Designing a minibinder for a bacterial DUF4911 domain-containing protein

The target is a bacterial DUF4911 domain-containing protein, or possibly one domain of it.

Target sequence: MSIMRSDVLYLRLARAEVAFFRFLLEACDGLAMFTSLGADQAGREVLCLRFAPGARAEVLRMLDGCAPNCTPKVLA

Starting binder sequence: PSKIEKFIEENKEEFLERWRGYENMPFDEALEELFIYVFRLYEKETGETLSDEEIAEALKLIREAVEEEEEEEEQQ

Predicted structure:
């Protein structure tokens, strides 16, 4: 049934950083969106970050530019 | 096989049954709900949290199982 799929990255980051990351993405005017897949007992969150396939390089640059404000770790 | 791979295989039919119950959701939303369910069930059943490597493996295995299920339905 699905004809087209977004590109995805799965990120780990601290729960305290999620609000900042959400604000950052909202400022990026539709570059990407995310869903939280839950937190572990250490208070770290796993996010599924979705974006258009052509936007991967820009998304990776945005992730690199987040430091030191937040430090997402790409899981997959 | 890894612990998470064994867990997913042992519960695969339950996960696919739950997946089929999401039929009115967009694919990406349904997949994310399934990820959340699997991670929560694993923590409940084992009392452990998944490592980053286990999360990455689970994300791959769950997506593969769901995509295989969808393709088989389309080929019938």
């Amino acid at each position: 049934m699905s004809i087209m799929r977004s590109d995805v990255l799965y990120l780990r980051l601290a729960r305290a950083e999620v609000a900042f990351f959400r604000f950052l993405l909202e400022a990026c005017d539709g570059l990407a969106m995310f869903t939280s897949l839950g937190a572990d007992q250490a208070g770290r969150e796993v996010l599924c970050l979705r974006f258009a396939p052509g936007a991967r390089a820009e998304v990776l640059r945005m992730l690199d530019g987040c430091a030191p404000n937040c430090t997402p770790k790409v899981l997959a | 096989p890894s612990k998470i791979e064994k867990f997913i295989e042992e519960n695969k039919e339950e996960f696919l049954e739950r997946w089929r119950g999401y039929e009115n959701m967009p694919f990406d939303e349904a997949l994310e709900e399934l990820f959340i369910y699997v991670f929560r069930l694993y923590e409940k059943e084992t009392g452990e949290t998944l490592s980053d490597e286990e999360i990455a493996e689970a994300l791959k295995l769950i997506r593969e199982a769901v995509e295989e299920e969808e393709e088989e339905e389309e080929q019938q």

All structures and binding effects described here are computed, not measured.

What does p.Thr49Asp + p.Ile55Val do for a starting binder with no reliably modelled position on the target? Predicted binding is far stronger, and both mutations carry forward. The binder's loop residue Asp49 hydrogen-bonds to target Gln41, despite the like charge of target Asp40, while Val55 in helix 3 rests against target Val46 and Leu75. Either mutation may help seat the binder.

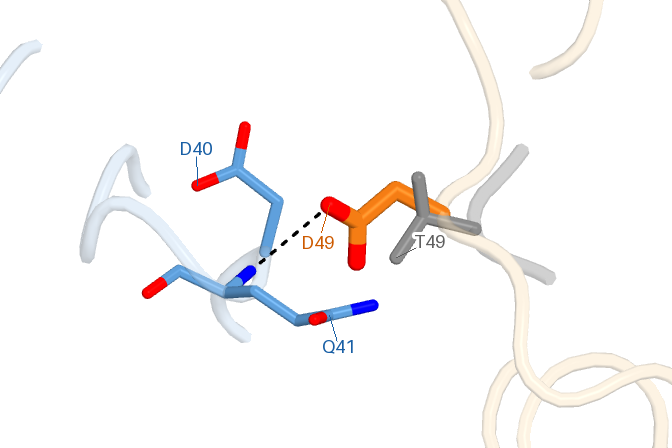
The p.Thr49Asp site, with the old side chain gray, the new one orange, and target Asp40 and Gln41 blue. The close-ups each come from a single predicted structure, whose polar contacts are dashed; a bond that most other predictions lack is treated as absent in the text.

How does p.Glu32His + p.Leu59Asp fare? The binder's Glu32, in helix 2, forms a salt bridge with target Arg50 and a hydrogen bond with target Thr35; its Leu59, in helix 3, touches target Tyr10. The candidate ranks far worse than the best design so far. It has no dependable placement, plausibly because it removes a charge pair and puts a charge against an aromatic ring.

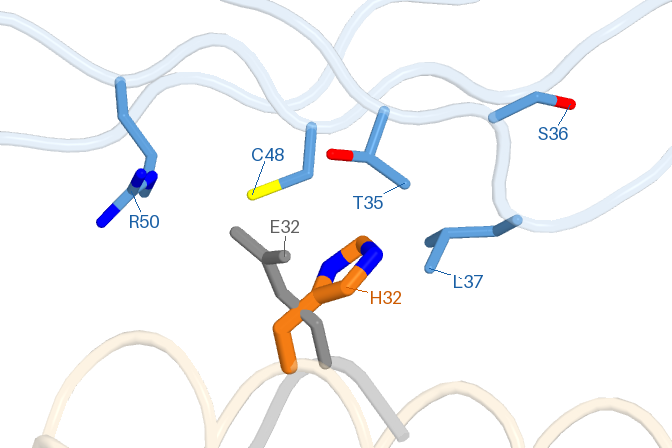
Mutation p.Glu32His beside target Thr35, Cys48 and Arg50.

What about p.Glu32Tyr + p.Asp49Gln + p.Ser51Asp + p.Leu59Ile? This changes the partners of target Arg50, Gln41 and Tyr10, plus a loop serine grazing target Arg12. Predicted affinity decreases sharply. The binding geometry is unresolved; losing the acid facing target Arg50 is one possible cause.

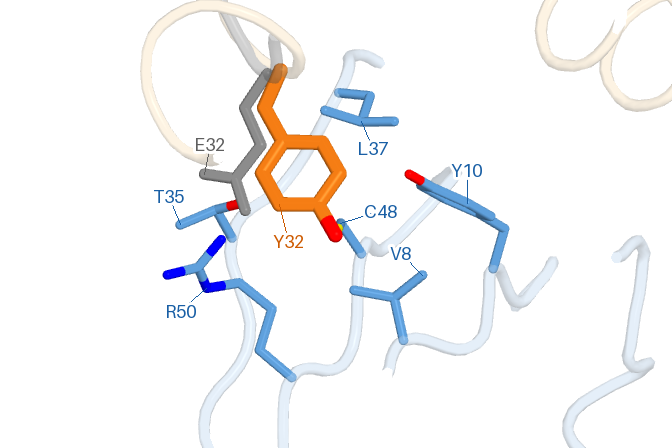
Mutation p.Glu32Tyr, overlaid on the earlier design's pose, near target Thr35 and Arg50.

What follows from p.Phe35Arg + p.Asp49Leu? The binder's Phe35, in helix 2, lies against target Tyr10 and Leu37, and its Asp49 bonds to target Gln41. The candidate comes out far behind in the prediction, with no trustworthy docking. Arginine probably suits that hydrophobic patch poorly, and leucine's side chain cannot hydrogen-bond.

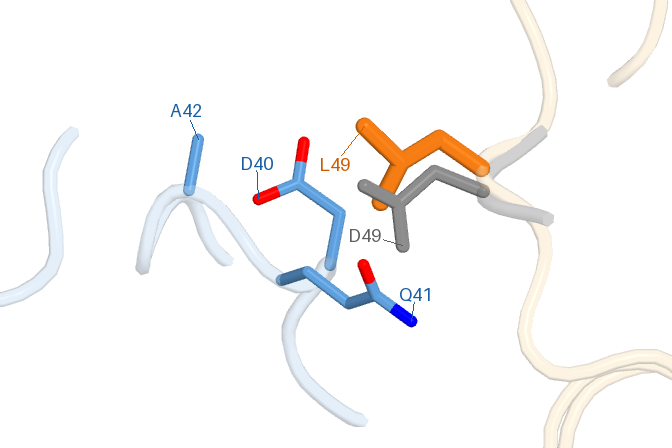
Mutation p.Asp49Leu beside target Asp40 and Gln41.

Where does p.Glu29Asp + p.Phe35Leu + p.Ala56Val + p.Glu67Asp land? In the binder, Glu29 grazes target Arg50, Phe35 covers target Tyr10 and Leu37, Ala56 brushes target Leu75, and Glu67 has no steady partner. It ranks better and becomes the best design so far. The binder's Asp29 now forms a salt bridge with target Arg50, Val56 packs against target Leu75, and Leu35 keeps phenylalanine's partners. Binder Asp28 also gains a hydrogen bond to target Ser6, while Asp49 loses one to target Gln41. The new pairing and packing may explain the gain, though no mutation is isolated.

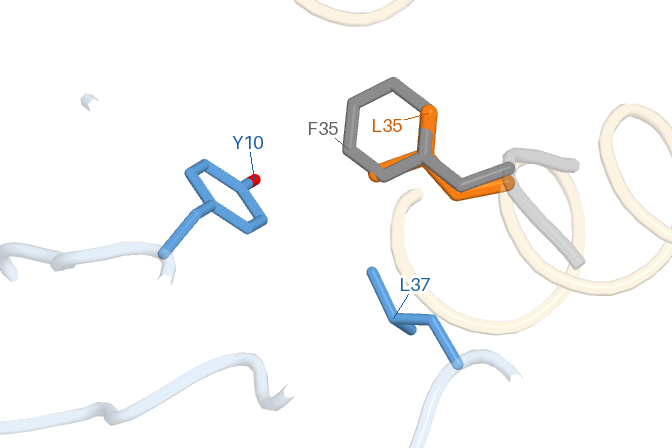
Mutation p.Phe35Leu with target Tyr10 and Leu37.

What is the effect of p.Ile4Leu + p.Pro26Glu + p.Phe39Val + p.Glu57Lys? Only Phe39, in the binder's helix 2, has a steady contact, with target Leu37. Predicted binding is much weaker, and the binder's position becomes uncertain. Valine may be too short for that contact, though the other mutations could disturb the fold.

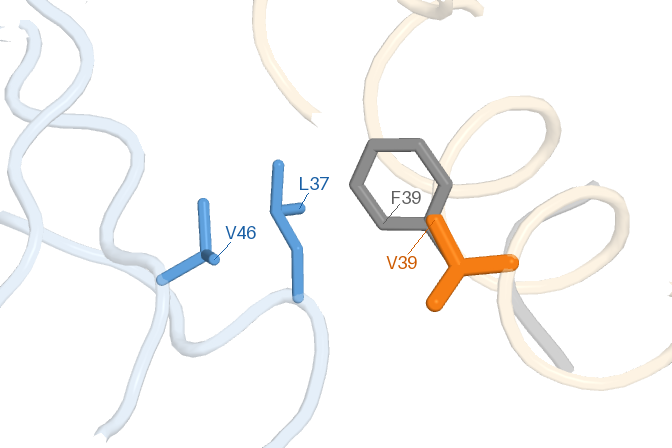
Mutation p.Phe39Val, overlaid on the earlier design's pose, near target Leu37 and Val46.

How does p.Asp28Glu + p.Glu74Ala compare? The binder's Asp28, in helix 2, hydrogen-bonds to the backbone and side chain of target Ser6; its Glu74 has no lasting contact. Predicted binding is about the same, and the pair is not kept. Binder Glu28 retains the backbone bond and trades the other for packing, perhaps an even exchange.

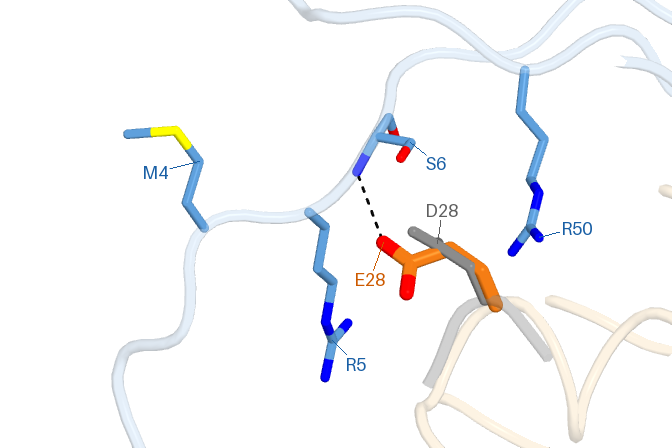
Mutation p.Asp28Glu near target Ser6 and Arg50.

What happens with p.Asp29Ile + p.Phe39Leu, at residues that pair with target Arg50 and lean on target Leu37, respectively? Predicted affinity decreases greatly. Both replacements only skim those partners, and binder Leu35 also loses target Leu37. A new salt bridge from binder Asp67 to target Arg5 apparently cannot compensate.

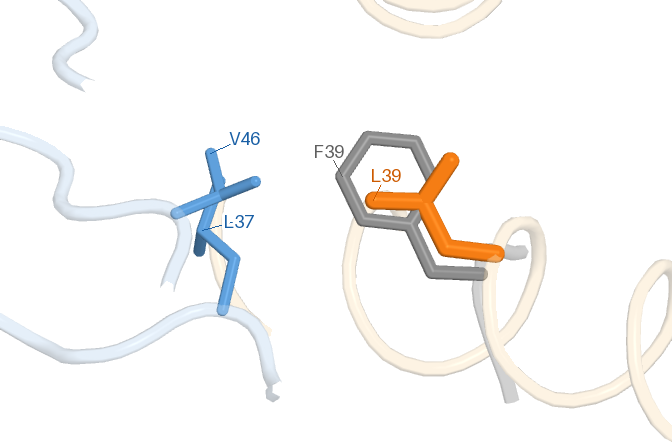
Mutation p.Phe39Leu beside target Leu37 and Val46.

How does p.Phe27Tyr + p.Glu32Asp + p.Leu50Tyr + p.Glu74Pro rank? The binder's Phe27 touches target Arg5, Glu32 engages target Thr35, Cys48 and Arg50, and Leu50 bonds through its backbone to target Arg12. It ranks far worse. Binder Tyr50 keeps that backbone bond, but Tyr27 makes only slight contact and Asp32 retains just the salt bridge. This suggests that reach matters alongside charge at position 32, although proline could also disturb helix 3.

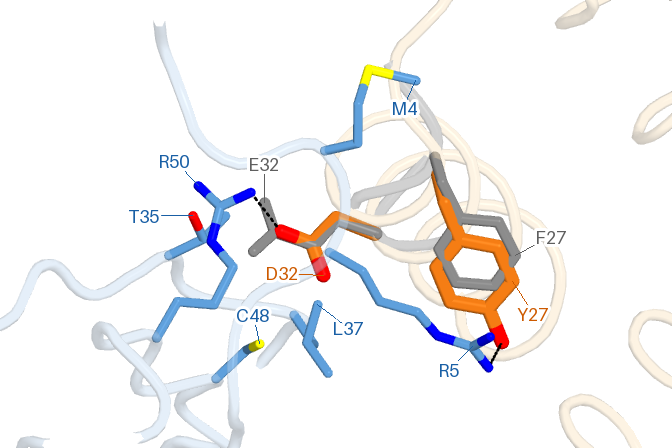
Mutations p.Glu32Asp + p.Phe27Tyr with target Arg5, Thr35, Cys48 and Arg50.

What comes of p.Asp49Asn + p.Leu50Gln + p.Asp52Tyr + p.Arg63Trp? The two loop residues bond to target Gln41 and Arg12. In the binder's helix 3, Asp52 forms salt bridges with target Arg12 and Lys73, and Arg63 sits near target Arg5. Predicted binding is far weaker. No credible complex emerges, possibly because tyrosine cannot replace those salt bridges.

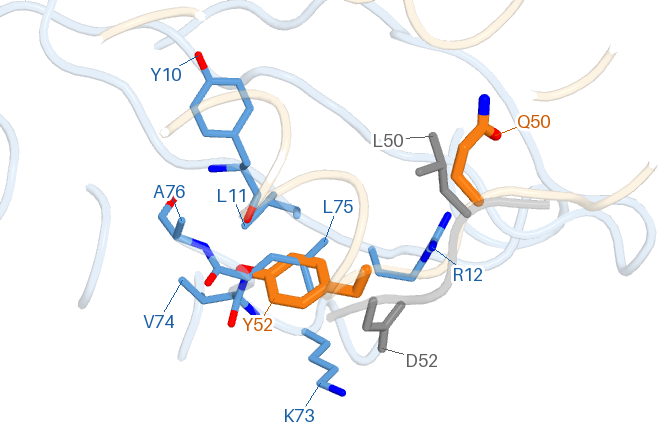
Mutations p.Asp52Tyr + p.Leu50Gln, overlaid on the earlier design's pose, near target Arg12 and Lys73.

What does p.Asp28Glu + p.Asp49Leu do, replacing hydrogen-bond partners of target Ser6 and Gln41? It comes out behind in the prediction. Binder Glu28 behaves as before, while Leu49 touches target Asp40 but loses target Gln41. Since p.Asp28Glu belongs to an earlier neutral pair, the loop mutation is the likelier cause.

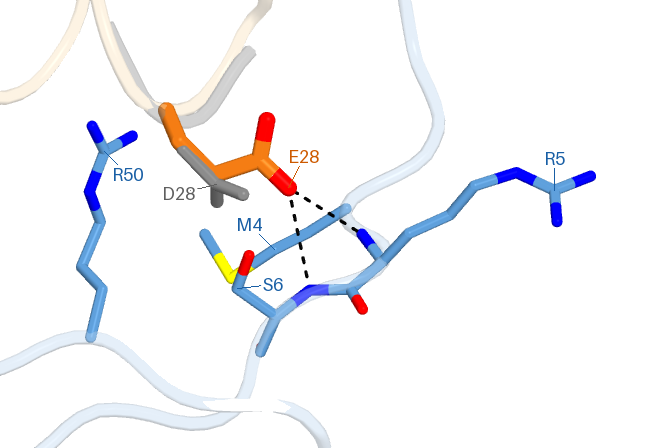
Mutation p.Asp28Glu among target Met4, Arg5, Ser6 and Arg50.

And what of p.Asp28Glu + p.Glu43Gln? Binder Asp28 bonds to target Ser6, while Glu43 in helix 2 hardly reaches target Ala39. Predicted affinity increases, and both mutations carry forward. Binder Gln43 hydrogen-bonds to the backbone of target Ala39, and Glu28 now touches target Met4 and bonds to the backbones of target Arg5 and Ser6. The earlier pairs point toward Gln43, whose amide can donate a hydrogen bond, but the two may cooperate.

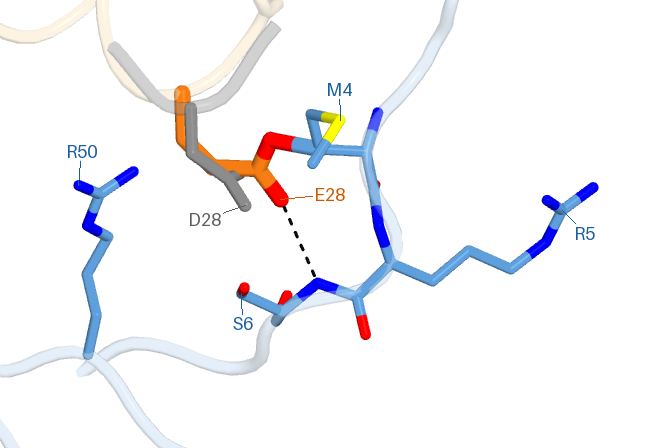
Target Met4, Arg5, Ser6 and Arg50 around the binder's p.Asp28Glu.

How does the prediction respond to p.Asp52Glu + p.Val56Ile? Both original residues touch target Leu75, and the aspartate pairs with target Arg12 and Lys73. The candidate ranks far worse. Binder Glu52 keeps target Lys73 but loses target Arg12, as does the backbone of binder Leu50, and Ile56 scarcely meets target Leu75. Larger side chains seem to fit poorly here.

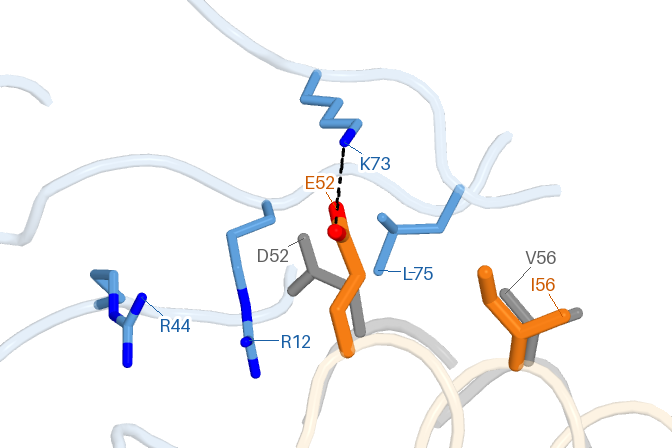
Mutations p.Asp52Glu + p.Val56Ile beside target Arg12, Lys73 and Leu75.

What results from p.Glu28Leu + p.Ile36Asn + p.Leu50Tyr + p.Val55Phe? In order, the original residues contact the target's N-terminal loop, its Leu37, its Arg12, and its Val46 and Leu75. Predicted binding is much weaker. Binder Phe55 gains hydrophobic partners, but hydrogen bonds to target Arg5, Ser6 and Arg12 vanish, and binder positions 32, 35 and 36 lose packing. The bulky ring may displace helix 2, though any of the mutations could contribute.

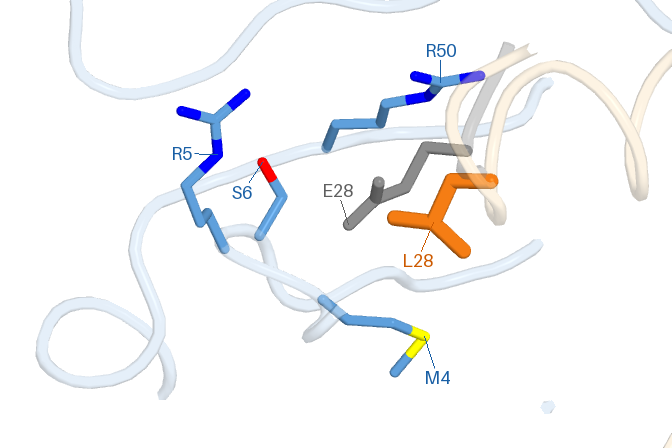
Mutation p.Glu28Leu near target Arg5, Ser6 and Arg50.

Where does p.Phe27Tyr + p.Phe39Arg stand, altering rings that now rest on target Met4 and Leu37, respectively? It falls far behind in the prediction and cannot be placed reliably. A charge facing target Leu37 is a plausible cause, but p.Phe27Tyr also appears in an earlier losing candidate.

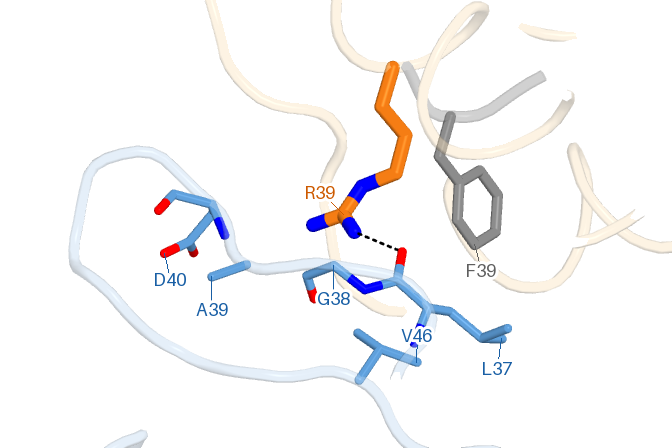
Mutation p.Phe39Arg with target Leu37, Asp40 and Val46.

How does p.Glu28Asp + p.Leu35Met + p.Asp49Thr + p.Val56Lys perform? The original residues meet the target's N-terminal loop, Tyr10 and Leu37, Gln41, and Leu75. Predicted affinity decreases steeply. There is no well-defined complex to explain why, though lysine seems a poor partner for target Leu75.

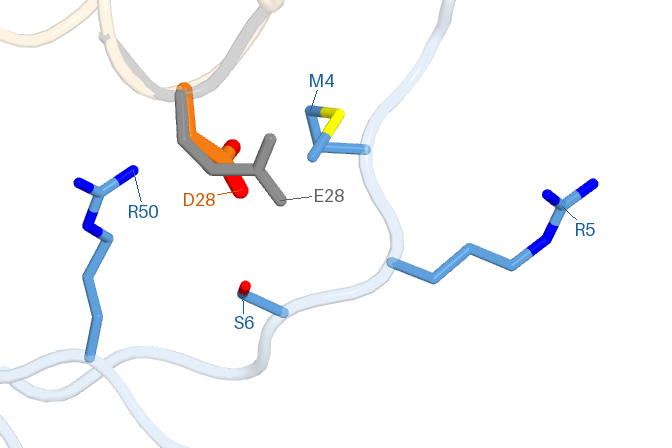
Mutation p.Glu28Asp, overlaid on the earlier design's pose, near target Ser6 and Arg50.

What changes with p.Phe27Asn + p.Glu32Val? The binder's Phe27 touches target Met4, and its Glu32 engages target Thr35, Cys48 and Arg50. The candidate ranks worse. Binder Asn27 has no steady partner, and Val32 keeps some packing but neither the hydrogen bond nor the salt bridge, so both mutations may cost something.

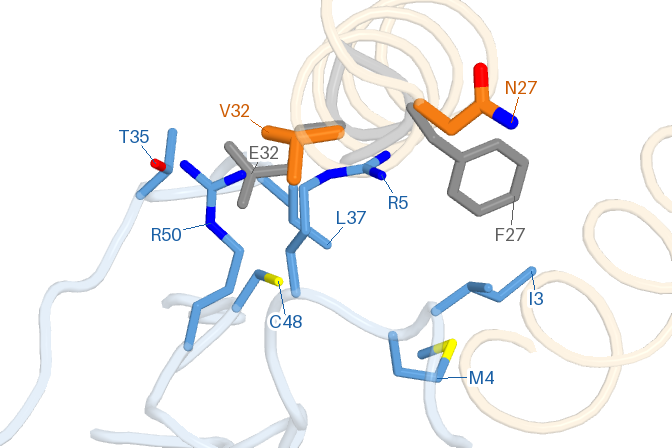
Mutations p.Glu32Val + p.Phe27Asn beside target Met4, Thr35, Cys48 and Arg50.

The best design overall carries p.Asp28Glu + p.Glu29Asp + p.Phe35Leu + p.Glu43Gln + p.Thr49Asp + p.Ile55Val + p.Ala56Val + p.Glu67Asp. It ranks far better than the start, and its interface is predicted with confidence.

Final binder sequence: PSKIEKFIEENKEEFLERWRGYENMPFEDALEELLIYVFRLYQKETGEDLSDEEVVEALKLIREAVDEEEEEEEQQ

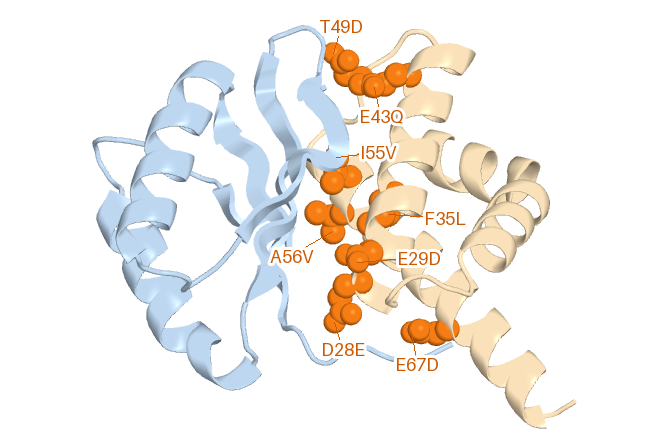
The final complex, with the target pale blue, the binder pale orange, and side chains that differ from the start as orange spheres.

The predictions favor a hydrophobic center on helices 2 and 3. The binder's Leu35, Ile36, Phe39 and Leu59 cover target Tyr10 and Leu37, its compact Val55 and Val56 meet the patch formed by target Val46 and Leu75, and off to one side its Phe27 rests on target Met4.

Around that center, they favor acids of suitable length: binder Asp29 and Glu32 for target Arg50, and binder Asp52 for target Arg12 and Lys73. Hydrogen bonds complete the interface, from binder Glu28, Gln43 and Asp49 to the target's backbone, and from the backbone of binder Leu50 to target Arg12.

Candidates rank worse when they put charges in the hydrophobic center, replace binder Phe27, Glu32, Phe39 or Asp49, or enlarge binder Asp52. Because the mutations come in groups, these are predicted preferences rather than isolated effects of single residues.